User: The target is a DUF5666 domain-containing protein from Bacteria candidate phyla.

Target sequence: MTNTDKWEKVEMAPTWDFEESSEMIGTFIITEDKVGPNESKMHTFDVEGSIFGVWGNTVLDDRLKQVQPGDKAKIVYVGLEKSEKSGREYKNFEVYRSKKIGKSDES

Starting minibinder: NLYSYYRRTIEELLNREGFEERIRRLGLKHVINQLKNAIRQAEREGDEEMVRKLEKLLEEVERERREKEARKQ

The two are predicted to dock like this:
């Protein structure tokens, strides 16, 4: 046997499809700026041992500012809404951060 | 050892009793993505037996998806 090369297709991490499941629960890892052709942010989460990306928008980016790396969070896709400022449609989300009940003895 | 930790996570994916609940909770598309990632990690480690087990499970899951889609047609 003389074949020593192993080839692996280089692929981007999958993204969470909120049409498949409107709710994502995972541990926040990192936000990457200016990803993709639209220069959107990509928020990366660990969902039960696997990495998923979540495309950002103005609303989601702002709400995720309160989520720190290592926090368990829930993102719920609410639907399309219309901006009063610009009149443009945008995807709206709700973001929840896990309460630290097991560590609530902090006094 | 990093692969020892990763192998335990992969073995949880192979747990057939909880597998349907995971699909219901996360969505079939996302579980398929988890399986594909696990296969890539096992390939990187040269764990050919684990690759074979995961590929068999992935084939079964994708077959079930195709059958469900065909019934909706």
């Amino acid at each position: 046997m003389t074949n020593t090369d192993k080839w692996e297709k280089v692929e981007m991490a999958p993204t969470w499809d909120f049409e498949e499941s409107s709710e994502m629960i995972g541990t926040f890892i990192i936000t990457e700026d200016k990803v993709g052709p639209n220069e959107s942010k990509m928020h990366t989460f660990d969902v039960e041992g696997s990495i998923f990306g979540v495309w950002g928008n103005t609303v989601l980016d702002d709400r995720l500012k309160q989520v720190q790396p290592g926090d368990k969070a829930k993102i719920v896709y609410v639907g399309l809404e219309k901006s009063e400022k610009s009149g443009r449609e945008y995807k709206n989300f709700e973001v929840y951060r896990s309460k630290k009940i097991g560590k609530s003895d902090e006094s | 050892n990093l692969y020892s930790y990763y192998r335990r996570t992969i073995e949880e994916l192979l747990n057939r009793e909880g597998f349907e609940e995971r699909i219901r909770r996360l969505g079939l598309k996302h579980v398929i993505n988890q399986l594909k990632n696990a296969i890539r990690q096992a390939e990187r480690e040269g764990d050919e037996e684990m690759v074979r087990k995961l590929e068999k499970l992935l084939e079964e899951v994708e077959r079930e998806r195709r059958e469900k889609e065909a019934r909706k047609q």

All structures and binding outcomes here are predictions, with no measurements behind them.

What does Q34->L/R40->K do to the binder?

Advisor: Both positions lie in helix 3. Q34 hydrogen-bonds to the backbone of target V47 and rests against target S50 and F52, while R40 forms a salt bridge with target E11. The modelled interface improves greatly, and this variant becomes the reference.

L34 sits against target E48 and F52, and K40 only grazes target E8 and E11. Binder T9 now meets target E48, and binder N37 hydrogen-bonds to target S50. Leucine probably suits the aromatic surface better than polar glutamine, though the two substitutions are not tested separately.

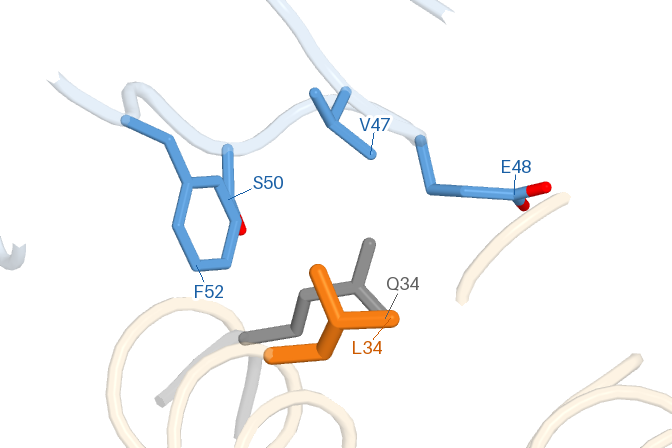
Q34->L beside target V47, E48, S50 and F52, with the old side chain gray, the new one orange and target residues blue. Each close-up shows one of several predicted models, with close polar atoms joined by dashes; a bond that most other predictions lack is treated as absent in the text.

User: Building on that, what about L26->M/H30->N?

Advisor: L26 in helix 2 touches target W16. H30 in helix 3 contacts target W16, D17, E20 and F52 and hydrogen-bonds to the D17 backbone. The variant scores below the reference and is dropped.

M26 still touches target W16. N30 keeps the hydrogen bond but loses target E20 and F52, suggesting that asparagine fills this site less well than the histidine ring.

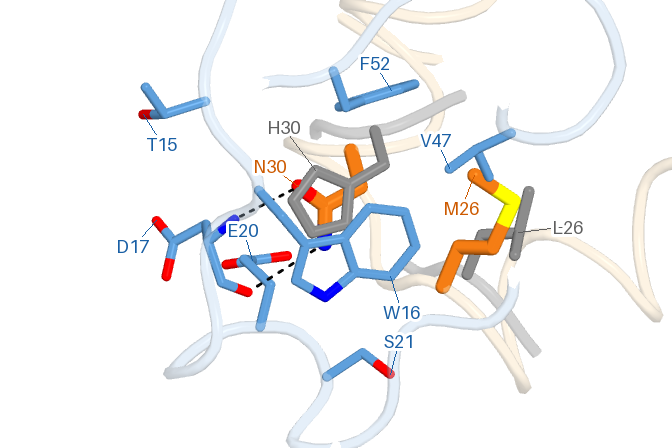
H30->N and L26->M with target W16, D17, E20 and F52.

User: How does T9->K/L34->H fare?

Advisor: T9 in helix 1 leans on target E48, and L34 on target E48 and F52. This is a much poorer predicted binder, so the reference stays.

K9 meets target E48 and G49, and binder Y5 gains target D46 and G49. H34 hydrogen-bonds to the backbone of target E48 but leaves F52, while binder N37 loses its packing against target S50. The added contacts may not repay the lost hydrophobic one.

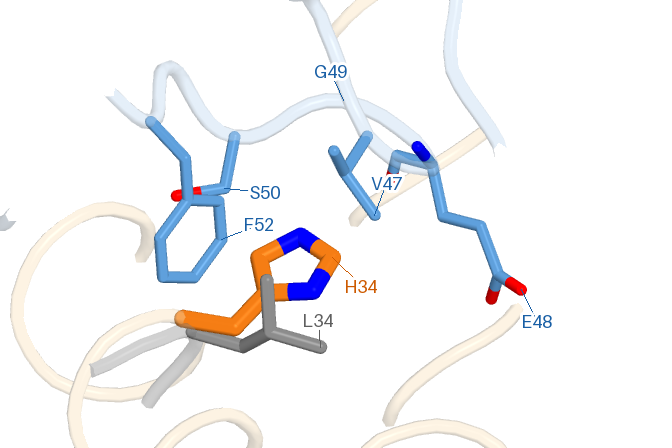
L34->H among target E48, G49, S50 and F52.

User: And L34->H/R65->Y?

Advisor: L34 lies against target E48 and F52, whereas R65 in helix 4 has no lasting target contact. The modelled interface deteriorates sharply, and neither substitution is kept.

No reliable binding arrangement emerges, so new contacts cannot be read. Both histidine variants score poorly, which points toward a nonpolar preference at position 34.

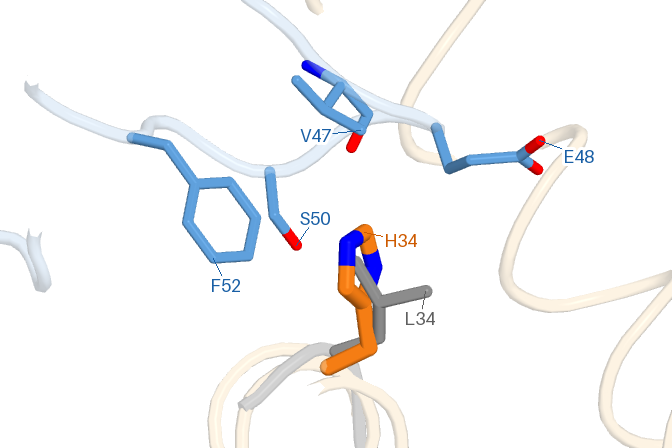
L34->H laid onto the earlier design's pose, near target V47, E48, S50 and F52.

User: What happens with N1->R/H30->N?

Advisor: N1, in the binder's terminal loop, makes no consistent contact, while H30 spans target W16, D17, E20 and F52. The variant scores far below the reference and is set aside.

The binder cannot be placed with confidence. Losing H30 is again a plausible cause, but the contacts do not explain why this pairing falls further than the earlier one.

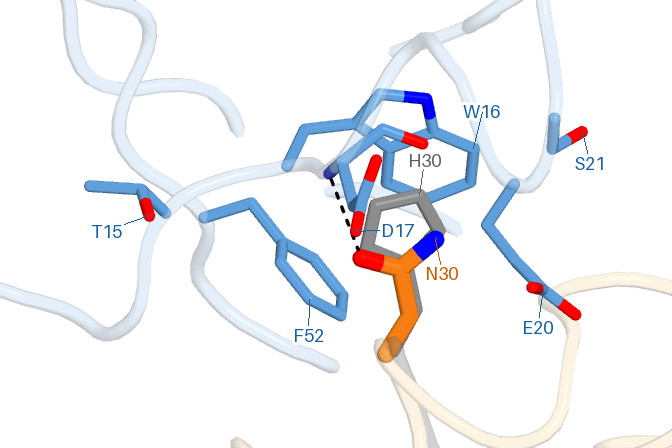
H30->N alongside target W16, D17, E20 and F52.

User: What does R22->H/R25->E do?

Advisor: Both helix 2 arginines form salt bridges with target E48, and R25 also has a backbone hydrogen bond to target S21. The result is a far poorer predicted binder, so the arginines stay.

H22 scarcely reaches target E48, and E25 retains only the backbone bond. Binder E12 also ends up near that acid. Trading two attractions for nearby negative charge probably accounts for the decline.

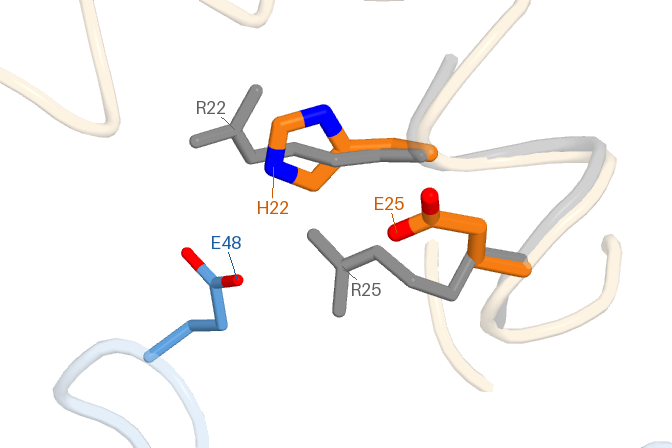
R25->E and R22->H around target E48.

User: How about T9->K/L26->M?

Advisor: T9 touches target E48, and L26 touches target W16. The modelled interface improves, making this variant the new reference.

K9 forms a salt bridge with target E48 and also lies against G49, while M26 stays on target W16. Binder Y5 gains a hydrogen bond to target D46 and packing against D46 and G49. Those tyrosine contacts also accompany the earlier K9 variant, so lysine may help seat helix 1, although neither substitution can be credited alone. Their success here further implicates L34->H and H30->N in the earlier pairings.

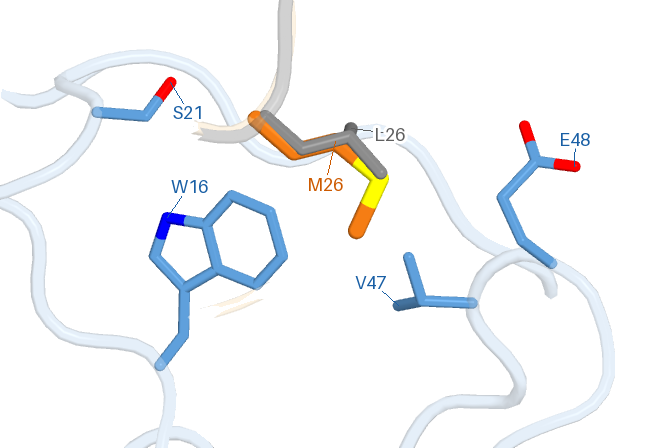
L26->M near target W16, S21, V47 and E48.

User: From there, what about N33->M/R44->K?

Advisor: In helix 3, N33 nestles against target P14 and F52, and R44 pairs with target E8. This variant scores far below the reference, which is retained.

M33 and K44 keep the same partners, but binder K9 loses its salt bridge to target E48. A shift in seating is possible, though the local contacts do not explain so large a drop.

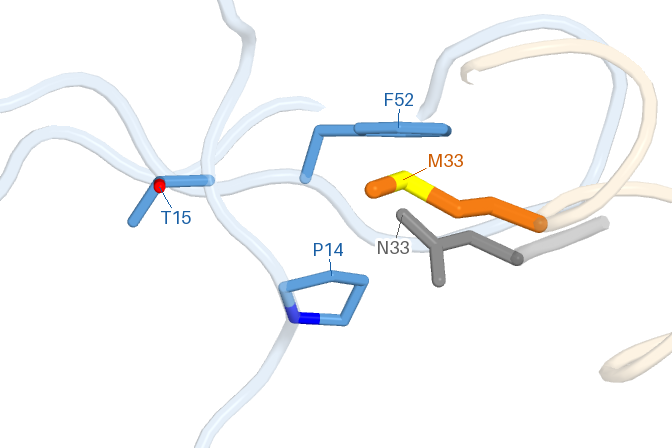
N33->M beside target P14, T15 and F52.

User: What comes of E12->T/K40->E?

Advisor: E12 in helix 1 sits near the like-charged target E48, and K40 brushes target E8 and E11. The modelled interface deteriorates greatly, and the pair is discarded.

Neither new residue holds a target contact, and binder Y5 loses target D46 and G49. Any relief from removing E12 may be outweighed by those losses and by placing E40 near an acidic loop.

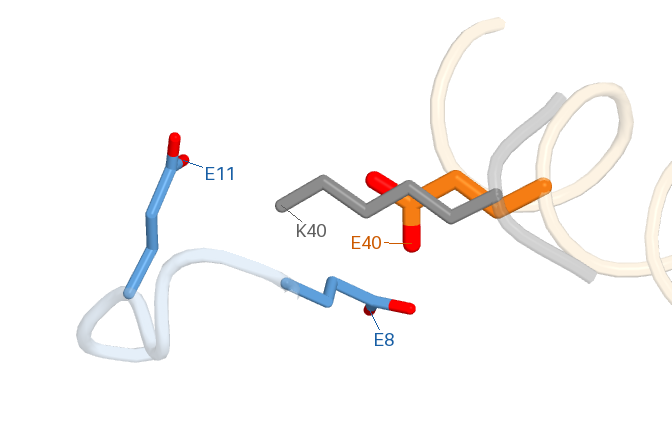
K40->E with target E8 and E11.

User: And L28->V/K29->T?

Advisor: Both helix 3 residues make backbone hydrogen bonds to target E20. K29 also lies along target D17 and E20, forming a salt bridge with D17. The variant is a much poorer predicted binder and is not carried forward.

The backbone bonds survive, and T29 adds a hydrogen bond to target E20. However, the bridge to target D17 disappears, as does the one from binder K9 to target E48. Short, neutral threonine seems unable to replace lysine's reach and charge.

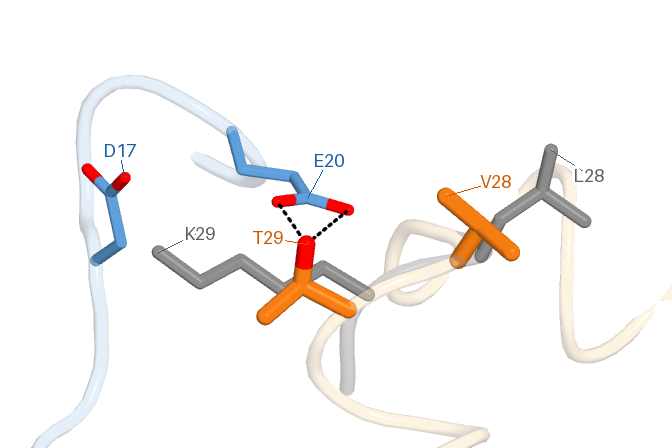
K29->T and L28->V next to target D17 and E20.

User: How does Y6->H/N33->K compare?

Advisor: Y6 in helix 1 rests on target G49, and N33 on target P14 and F52. The variant scores below the reference, so both original residues remain.

H6 only skims target G49, K33 keeps the asparagine's partners, and binder K9 loses its bridge to target E48. The smaller ring may support helix 1 less well, but that bridge also vanishes in the M33 variant, so either position could matter.

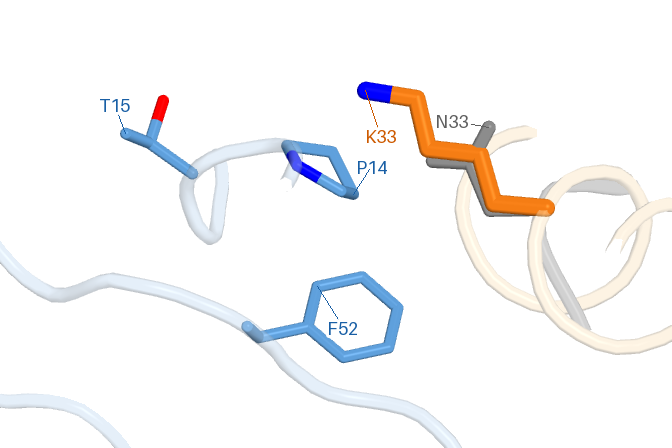
N33->K near target P14, T15 and F52.

User: What about Y6->L/R22->E?

Advisor: Y6 contacts target G49, while R22 forms an ion pair with target E48. Predicted binding is far poorer, and the reference holds.

There is no dependable pose to inspect. Glutamate at position 22 would be expected to repel target E48, and losing the tyrosine ring may add to the cost.

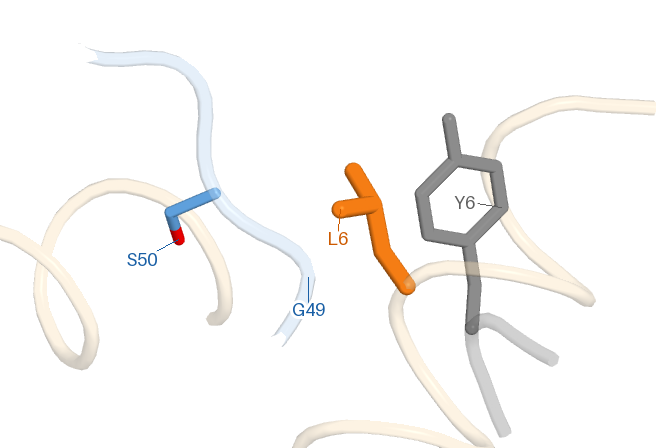
Y6->L beside target G49 and S50.

User: What is the effect of Y5->A/N33->V?

Advisor: Y5 in helix 1 hydrogen-bonds to target D46 and lies against D46 and G49. N33 touches target P14 and F52. The modelled interface deteriorates markedly, so neither substitution is adopted.

V33 keeps both partners, but A5 has no stable contact. Binder Y6 also leaves target G49, and binder K9 leaves target E48. This suggests that Y5 helps anchor helix 1, though valine's low helix propensity could contribute.

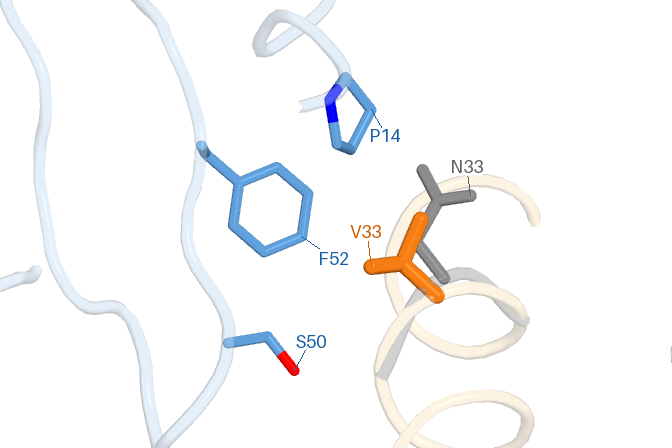
N33->V with target P14, S50 and F52.

User: And K29->E/Q41->M?

Advisor: K29 bridges to target D17 and contacts E20, while Q41, further along helix 3, has no regular partner. Scoring far below the reference, this variant is dropped.

Its placement on the target is uncertain. A negative charge facing two acidic residues is the likely problem, consistent with the result for T29.

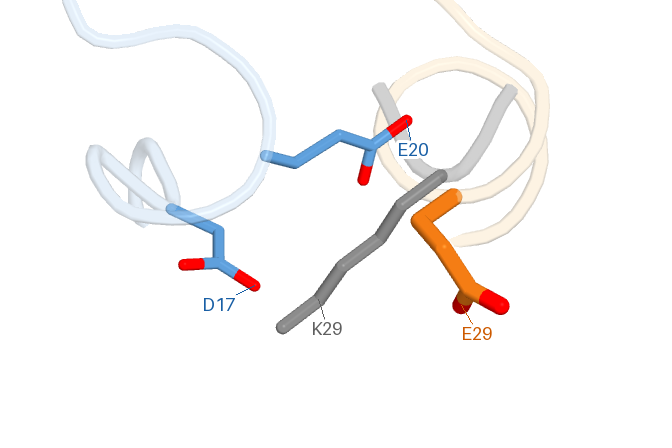
K29->E alongside target D17 and E20.

User: How does M26->R/L34->F turn out?

Advisor: M26 lies against target W16, and L34 against target E48 and F52. The variant is a far poorer predicted binder, leaving the reference unchanged.

No trustworthy complex emerges. Arginine may bury a charge at a nonpolar contact, and phenylalanine may be too bulky for leucine's place, but these effects cannot be separated.

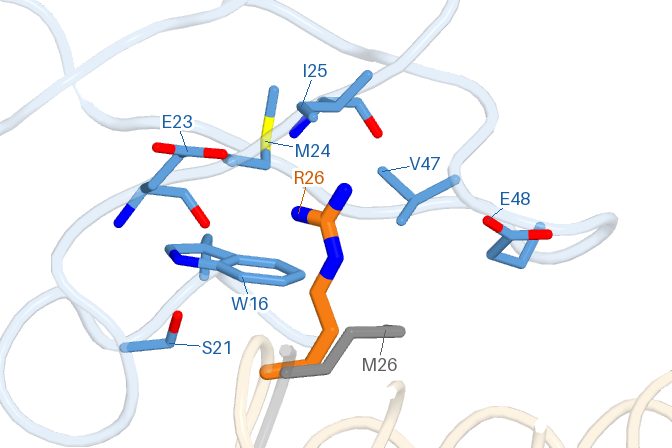
M26->R laid onto the earlier design's pose, near target W16, S21, V47 and E48.

User: What about E12->S/R44->Q?

Advisor: E12 is close to target E48, and R44 makes a salt bridge with target E8. The modelled interface deteriorates steeply, and the pair is not kept.

Neither S12 nor Q44 maintains a contact. Binder Y5 loses its packing, and binder K9 its bridge to target E48. The missing ion pairs probably matter. Both variants replacing E12 also disturb Y5, so that glutamate may help position helix 1 despite its charge.

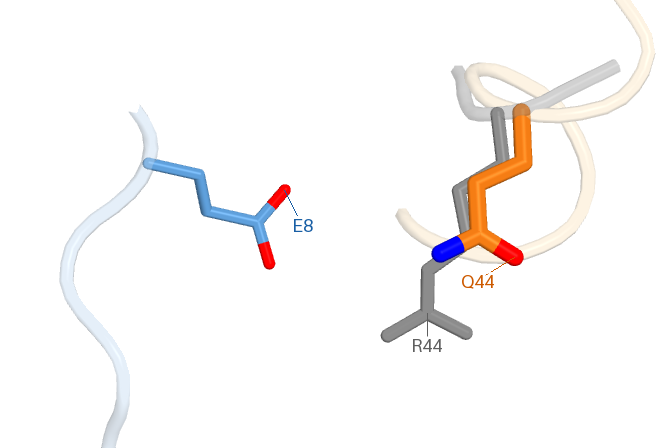
R44->Q next to target E8.

User: Which design is best overall, and what does this target want?

Advisor: The best carries T9->K/L26->M/Q34->L/R40->K. It is a far better predicted binder than the start, with a confidently modelled interface.

Final sequence: NLYSYYRRKIEELLNREGFEERIRRMGLKHVINLLKNAIKQAEREGDEEMVRKLEKLLEEVERERREKEARKQ

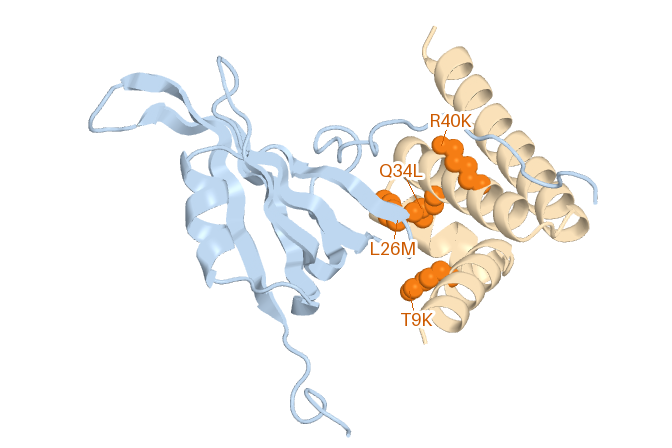
The whole final complex, with the target pale blue, the binder pale orange and side chains that differ from the start as orange spheres.

The predictions favor close packing on the target's aromatic residues, surrounded by positive charges that meet its acids. For packing, they favor methionine or leucine at binder position 26 against target W16, histidine at 30 spanning target W16 and F52, and leucine at 34 against target F52. For charge, they favor long basic side chains: K9, R22 and R25 around target E48, K29 at target D17, and R44 at target E8. Binder Y5 and Y6 cover the target's D46 and G49 region, N33 meets target P14 and F52, and N37 hydrogen-bonds to target G49 and S50.

Because substitutions come in pairs, each preference is an inference. The predictions argue against acids at binder positions 22, 25, 29 and 40, smaller residues at 5, 6 and 30, arginine at 26, and histidine or phenylalanine at 34. They also favor leaving binder E12, N33 and R44 alone, even when a replacement removes an apparent repulsion or preserves the local contacts.